The target was the bacterial large ribosomal subunit protein uL13: MNTYTVKASDIKRDWHVIDASGRVLGEVAAEAAKYLMGKHKPMFCRNLDCGDYVVIINAKKVTVTGNKLDQKIYYRHSGFPGGFRQEKLGDLLKTKPLFVIEHAVKGMIPRNTLGAQILAKLKVYEGEEHPHASQTGEVSKES

The starting design was a 68-residue minibinder: PSELAEIYMMIFDEVMLYLLERMPKKEVKRYARIFYENNVDELEKEEDRRIFYQHFLDFLKYVDNYPQ

The two are predicted to dock like this:
């Protein structure tokens, strides 16, 4: 009876810590999305979230790229003054780093029912400290 | 545009330009659409939604012409 369905209890979920310090926002978001979606795993269960938990630390220390050339091309086509967006993003990271990183990751995950479950496993923190150390030792089980 | 709309466009640009250097144009366009669709409804003013939509379209045109 119970041998013909894959159950959530059969899915092993690891916890990954991503230190955002000195890393580019797009790099951090892409790595987080990969783990959250389970793209690093060889097996997918049909219609099941097989992704892992992701803890991002030092969110306010993430960097933005210094390369602004492509943004200037946008603004010529759109008519917007665009020269300051990279600098404004840097300032925004000082005040709302969690919002920035969460939305960068959110933008990489398809909007559907699984997407909401996937994003619920993302935890973002401004500094080095986070409350999941006991959960990584308590929740994570060696297989 | 409102502050929220500018924030979404700033985050959009930073992530999408990073991806453009690392994956095929087709995949970048797919992620750009996902990002747009995930965030556009958070903008309450129609002017902001129009500005964000145009920004998304301008990025798609930029990708078409991007040398790889």
């Amino acid at each position: 009876m119970n041998t013909y369905t894959v159950k959530a209890s059969d899915i092993k979920r690891d916890w990954h810590v991503i230190d955002a310090s000195g890393r580019v926002l797009g790099e951090v978001a892409a790595e987080a999305a990969k783990y959250l979606m389970g793209k690093h795993k060889p097996m997918f269960c049909r219609n099941l979230d097989c992704g892992d938990y992701v803890v991002i630390i030092n969110a306010k220390k993430v960097t933005v790229t210094g390369n602004k050339l492509d943004q200037k091309i946008y603004y010529r086509h759109s008519g917007f003054p665009g020269g300051f967006r990279q600098e404004k993003l840097g300032d925004l990271l000082k005040t709302k780093p969690l919002f920035v990183i969460e939305h960068a990751v959110k933008g990489m995950i398809p909007r559907n029912t699984l997407g909401a479950q996937i994003l619920a496993k993302l935890k973002v923190y401004e500094g080095e400290e986070h409350p999941h150390a006991s959960q990584t030792g308590e929740v994570s089980k060696e297989s | 545009p409102s502050e929220l709309a500018e924030i979404y466009m700033m985050i959009f640009d930073e992530v999408m330009l990073y991806l453009l250097e690392r994956m095929p144009k087709k995949e970048v366009k797919r992620y750009a659409r996902i990002f747009y669709e995930n965030n556009v409804d958070e903008l309450e003013k129609e002017e902001d939604r129009r500005i964000f939509y145009q920004h998304f379209l301008d990025f798609l045109k930029y990708v078409d012409n991007y040398p790889q």

The site was largely helical, with a hydrophobic stretch (target Leu25, Leu89, Leu92, Phe99, Val100, Ala104 and Met108) bordered by Tyr74, His103 and the basic Lys88, Lys106 and Arg111. The binder's first helix lay along this stretch, its second met target residues 106–111, and its third reached target Tyr74. All structures and binding changes were computed, and none was measured experimentally. Each design was compared with its parent, the best design up to that point.

## Design 1: I11L

Binder Ile11, in the first helix, packed against target Val100, His103 and Ala104. Replacing it with leucine was predicted to be neutral, and the parent was kept. Leucine retained only the His103 contact, but its matching size and hydrophobicity may have sufficed.

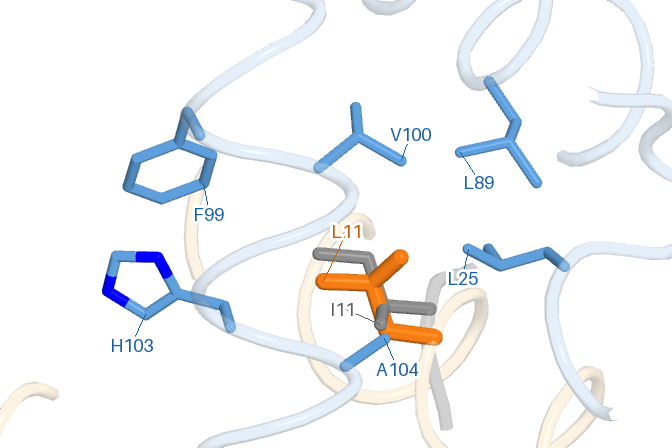
I11L near target Val100, His103 and Ala104, with the old side chain gray, the new one orange and target residues blue. Each close-up shows one of several predicted models, with close polar atoms joined by dashes; the text goes by what most predictions agree on, which may be fewer bonds.

## Design 2: L19F

Binder Leu19 rested on target Met108. With phenylalanine there, computed binding was essentially unchanged, and the parent stayed. The ring also reached target Ala30, a gain possibly offset by lost contacts elsewhere, including that of binder Ile11 with target His103.

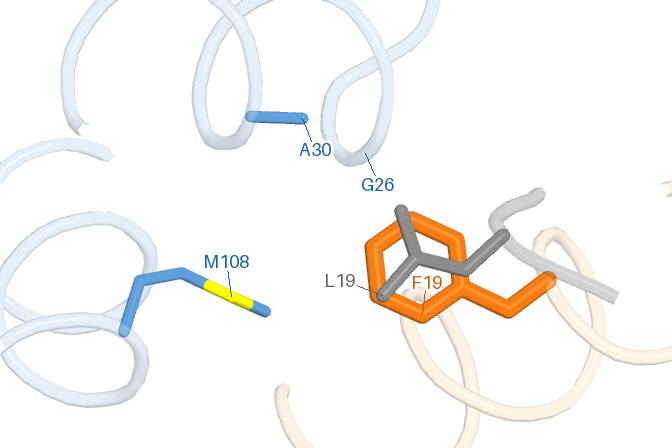
L19F near target Ala30 and Met108.

## Design 3: I7V

Binder Ile7 lay against target Leu92 and Phe99. Shortening it to valine came out level in the prediction and was not adopted. Valine touched both residues, suggesting that the extra carbon was dispensable.

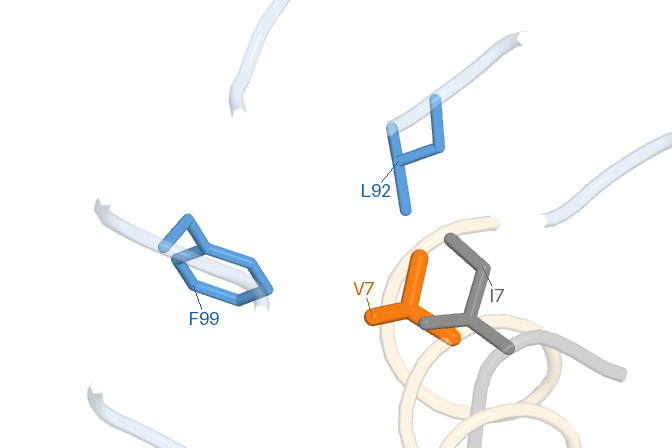
I7V near target Leu92 and Phe99.

## Design 4: H55R/Y66K

Binder His55, in the third helix, grazed target Tyr74, Tyr75 and Arg85, while the loop residue Tyr66 had no stable contact. The pair was predicted to be neutral and was dropped. Arg55 packed on target Leu69 and formed a salt bridge with Asp70, and Lys66 stayed unengaged. Loss of the bridge from binder Asp41 to target Arg111 may have cancelled any gain.

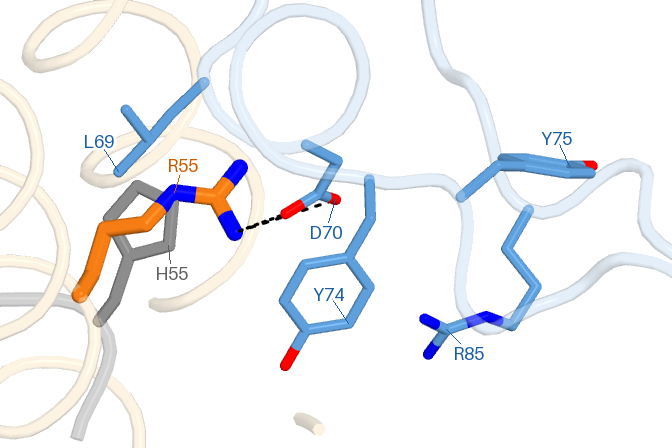
H55R near target Leu69, Asp70 and Tyr74.

## Design 5: F35E

Binder Phe35, in the second helix, packed on target Gly107 and shared a backbone hydrogen bond with it. Glutamate was predicted to bind about equally well, leaving the parent in place. Both interactions survived, so this contact probably depended more on the main chain than on the ring.

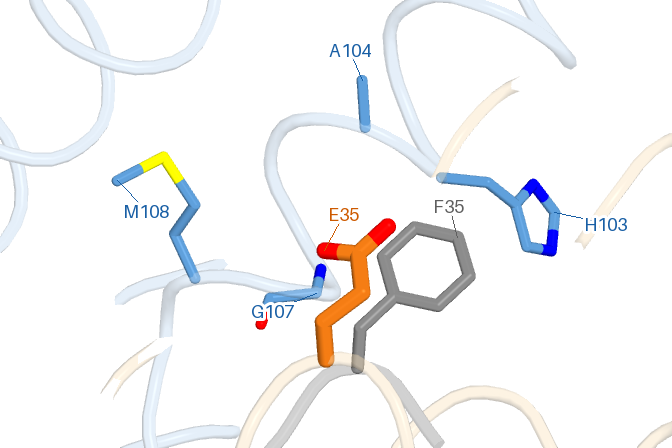
F35E near target Gly107 and Met108.

## Design 6: Y18F

Binder Tyr18 covered target Gly26 and Glu27. Removing its hydroxyl made no appreciable difference to computed binding, and tyrosine was retained. Phenylalanine covered the same residues, implying that the hydroxyl contributed little.

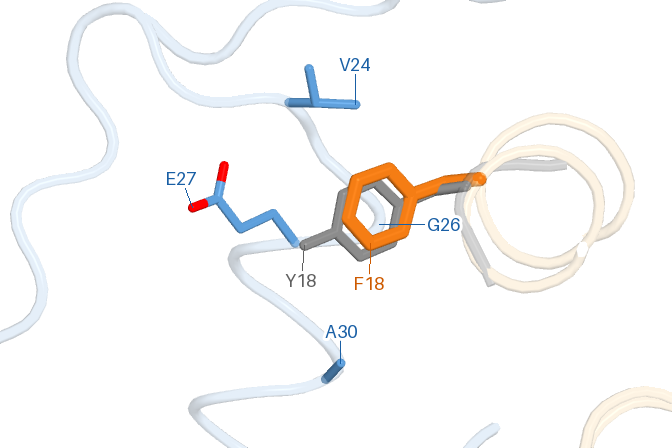
Y18F near target Gly26 and Glu27.

## Design 7: V15P

Binder Val15 packed against target Ala104 and Met108. Proline was predicted to be deleterious and was rejected. It only brushed target Gly26 and Met108, and salt bridges from binder Glu6 and Asp41 disappeared, although binder Glu3 gained one. Lacking a backbone NH, proline probably disturbed the first helix as well as its packing.

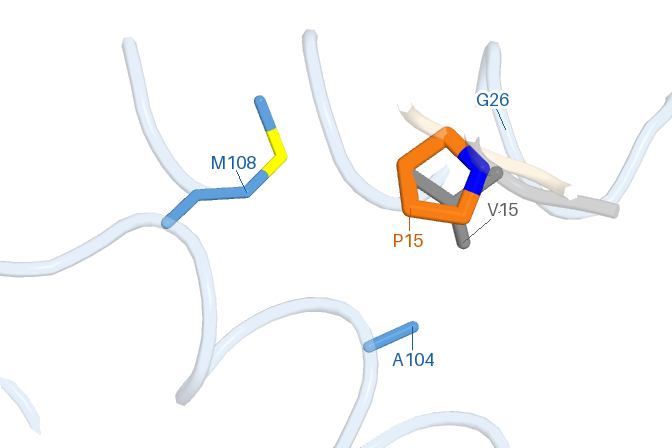
V15P near target Gly26, Ala104 and Met108.

## Design 8: M9Y/I51S

Binder Met9 made only a glancing contact with target Arg85, and Ile51, in the third helix, had no lasting contact. The double substitution came out even with the parent in the prediction and was set aside. Tyr9 packed on Arg85, while Ser51 remained unengaged. Both positions appeared to be peripheral.

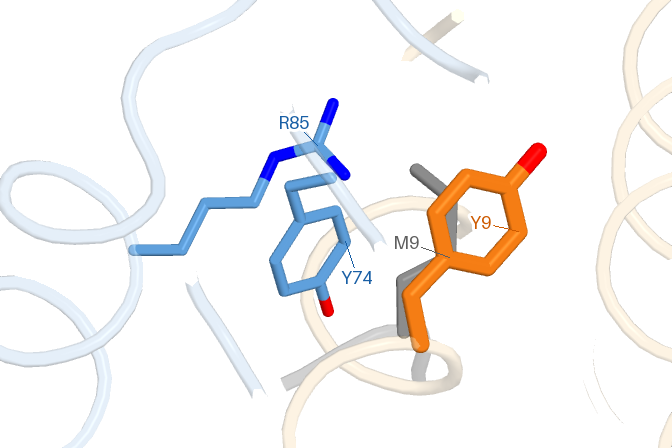
M9Y near target Tyr74 and Arg85.

## Design 9: N38Y

Binder Asn38, in the second helix, hydrogen-bonded to the backbone of target Lys106 and Ile109 and packed on Lys106 and Arg111. Tyrosine was predicted to be neutral, so the parent stood. It lost the hydrogen bonds but packed on target Lys106, Arg111 and Leu119, perhaps an even trade.

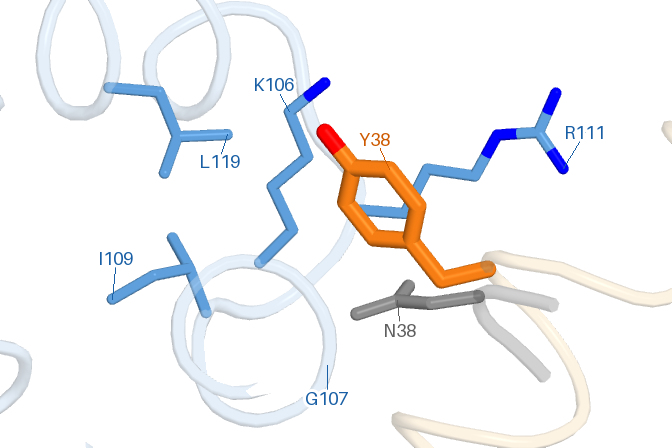
N38Y near target Lys106, Arg111 and Leu119.

## Design 10: Y18L

Leucine replaced the ring of binder Tyr18 over target Gly26 and Glu27. This design was expected to be a weaker binder and was discarded. Leucine touched the same residues, and binder Arg22 gained a salt bridge to target Glu27. Since phenylalanine had been tolerated, a flat ring probably fitted the exposed glycine backbone better than a branched chain.

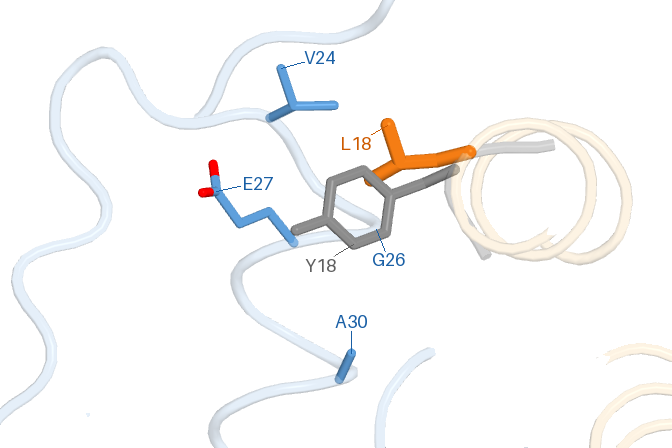
Y18L near target Gly26 and Glu27.

## Design 11: E6Q/D58N

Binder Glu6 formed a salt bridge with target Lys88, and Asp58, in the third helix, lightly touched target Tyr74 and His77. Changing both acids to amides was predicted to be beneficial, and this design became the parent. Gln6 gave up the bridge and packed on target Phe80, while Asn58 packed on target His77 and hydrogen-bonded to its backbone. Binder Met9 also reached Phe80, and binder His55 gained a hydrogen bond to Tyr74. Neutral amides may have suited this aromatic edge, although neither substitution was tested alone.

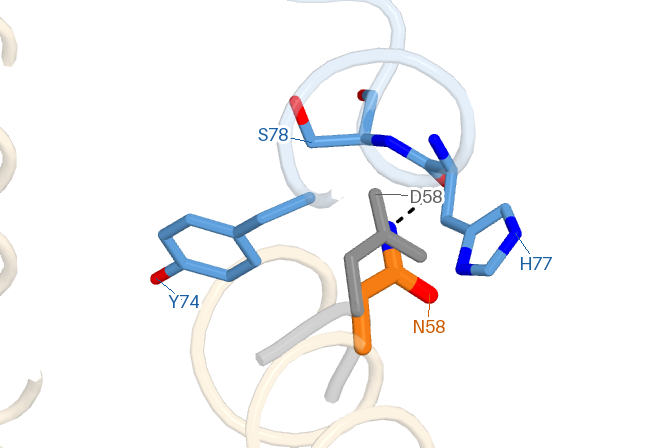
D58N near target Tyr74, His77 and Ser78.

## Design 12: E14I

Binder Glu14 packed against target Leu25, Val64 and Leu89. With isoleucine, computed binding went down sharply, and the parent was kept. Isoleucine touched the same residues, so the packing partners did not explain the loss. Glutamate had hydrogen-bonded to target Thr65 in the starting design, which isoleucine's side chain could not do, but those bonds were not evident in this parent, leaving that explanation tentative.

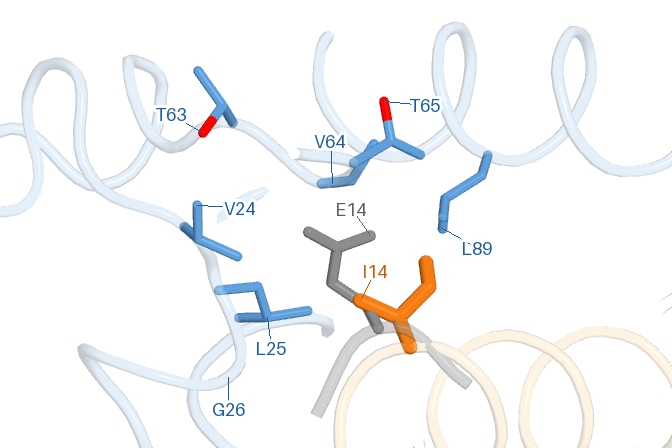
E14I near target Leu25, Val64, Thr65 and Leu89.

## Design 13: Y18I

Binder Tyr18, still over target Gly26 and Glu27, was changed to isoleucine. The design came out behind in the prediction and went no further. Isoleucine touched target Val24, Gly26 and Thr65, leaving Glu27 to binder Arg22. As with leucine, hydrophobicity apparently could not replace an aromatic face.

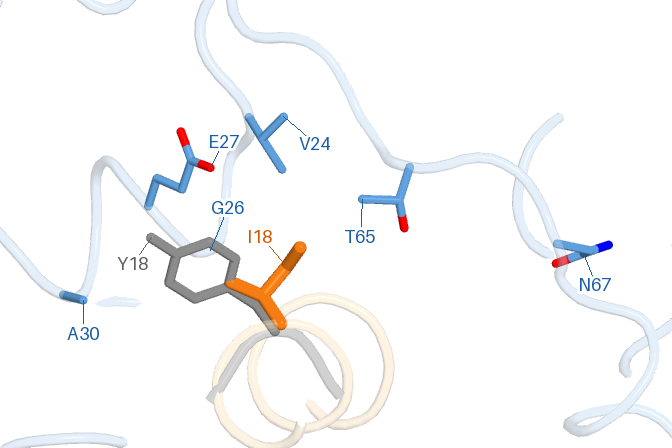
Y18I near target Val24, Gly26, Glu27 and Thr65.

## Design 14: M10Y/I11Y

Binder Met10 packed on target Arg85, Lys88 and Leu89, and Ile11 on target Val100, His103 and Ala104. With tyrosine at both positions, the design was predicted to bind far worse and was rejected. The complex could not be modelled reliably, so no new contacts could be assigned. Bulky rings may have crowded the interface, but their separate effects were unknown.

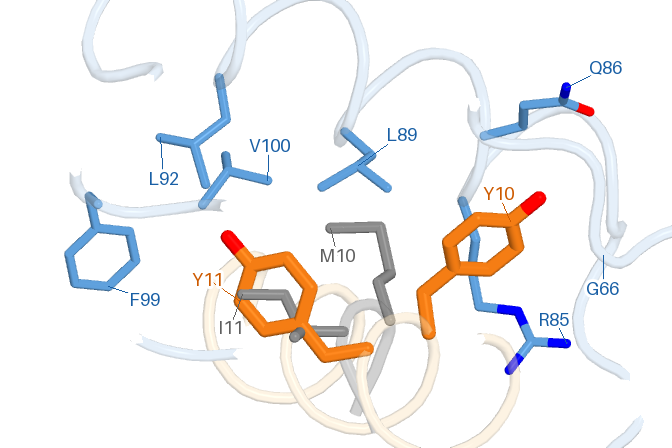
M10Y/I11Y near target Arg85, Leu89, Phe99 and Val100.

## Design 15: N38S

In this parent, binder Asn38 hydrogen-bonded to the backbone of target Lys106, Ile109 and Arg111 and packed on Arg111. With serine, computed binding went up, and the substitution was carried forward. Serine kept only the Ile109 bond, so the contacts did not explain the gain. Nor was a need for small size established, since tyrosine had been tolerated in the earlier parent.

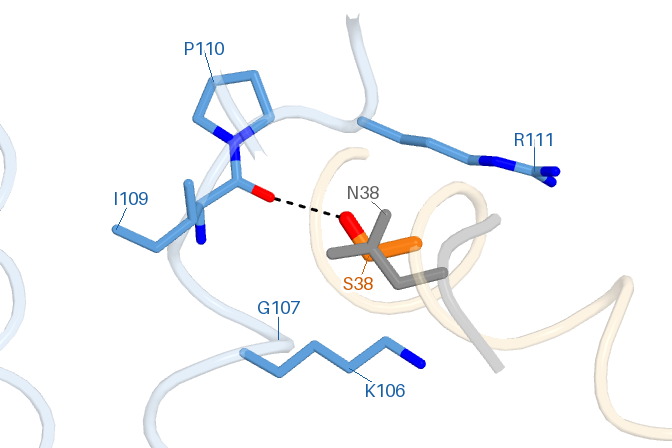
N38S near target Lys106, Ile109 and Arg111.

## Design 16: I11V

Binder Ile11, against target Val100, His103 and Ala104, was shortened to valine. The design was predicted to bind worse, and isoleucine stayed. Valine reached only Ala104. Given that leucine had been tolerated and still touched His103, valine was probably too short to fill this space.

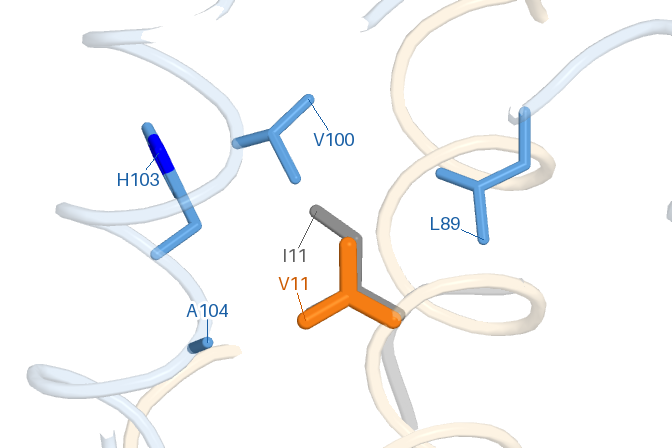
I11V near target Val100, His103 and Ala104.

## Design 17: L17E/D41N

Binder Leu17 packed on target Gln71, and Asp41 formed a salt bridge with target Arg111. Together the substitutions were predicted to be neutral, and neither was kept. Glu17 packed on target Lys68 and Leu69, while Asn41 only skimmed Arg111. Either the bridge contributed little or the new contacts compensated for it.

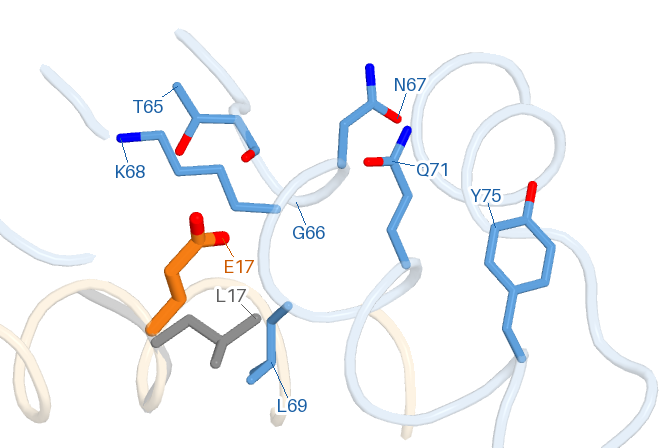
L17E near target Lys68, Leu69 and Gln71.

## Design 18: N39H

Binder Asn39, in the second helix, sat at the fringe of target His103, Lys106 and Gly107. The histidine design came out ahead in the prediction and replaced the parent. His39 hydrogen-bonded to the side chain and backbone of His103 and packed on His103 and Lys106. The larger polar ring probably filled a gap, outweighing the lost bond from binder Ser38 to target Ile109.

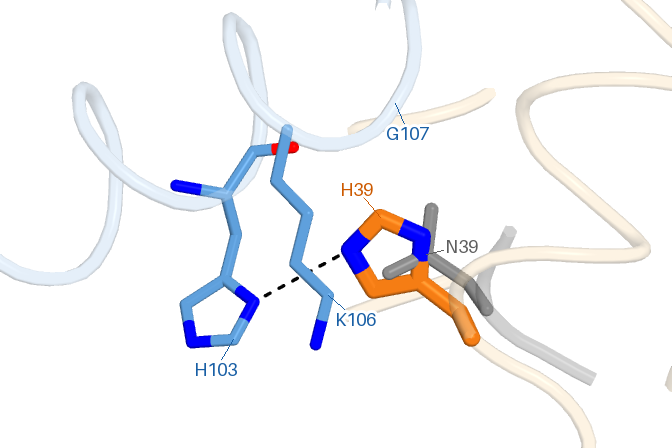
N39H near target His103, Lys106 and Gly107.

## Final design and target preferences

The best design carried E6Q/N38S/N39H/D58N and was predicted to bind far better than the starting design, with a confidently modelled interface: PSELAQIYMMIFDEVMLYLLERMPKKEVKRYARIFYESHVDELEKEEDRRIFYQHFLNFLKYVDNYPQ

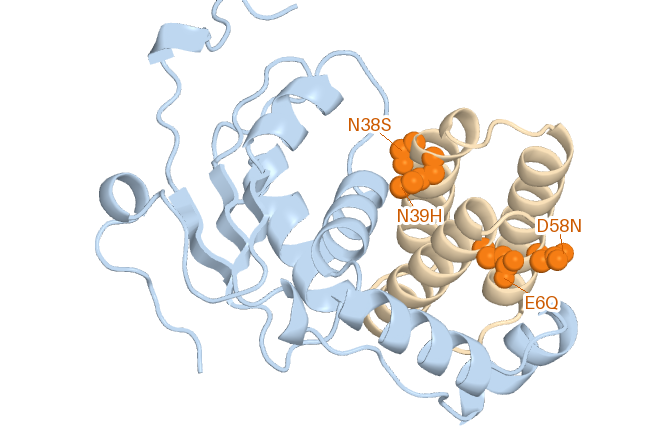
The final complex, with the target pale blue, the binder pale orange and side chains that differ from the start as orange spheres.

The predictions favored an intact first helix as the core of the interface. Binder position 11 called for isoleucine or leucine near target His103, and position 18 for an aromatic ring over target Gly26. Valine suited position 15, against target Ala104 and Met108. Glutamate suited position 14, where it hydrogen-bonded to target Thr65 in the final model. Positions 7 and 19 accepted conservative hydrophobic changes, and position 35 kept its backbone bond to target Gly107 without a ring.

Around this core, the predictions favored polar side chains on the binder: histidine at 39 against target His103, serine at 38, and the amide pair Gln6 and Asn58. Added contacts or salt bridges did not by themselves ensure better computed binding. The predictions argued against proline at 15, valine at 11, branched aliphatic residues at 18, and especially isoleucine at 14 or paired tyrosines at 10 and 11.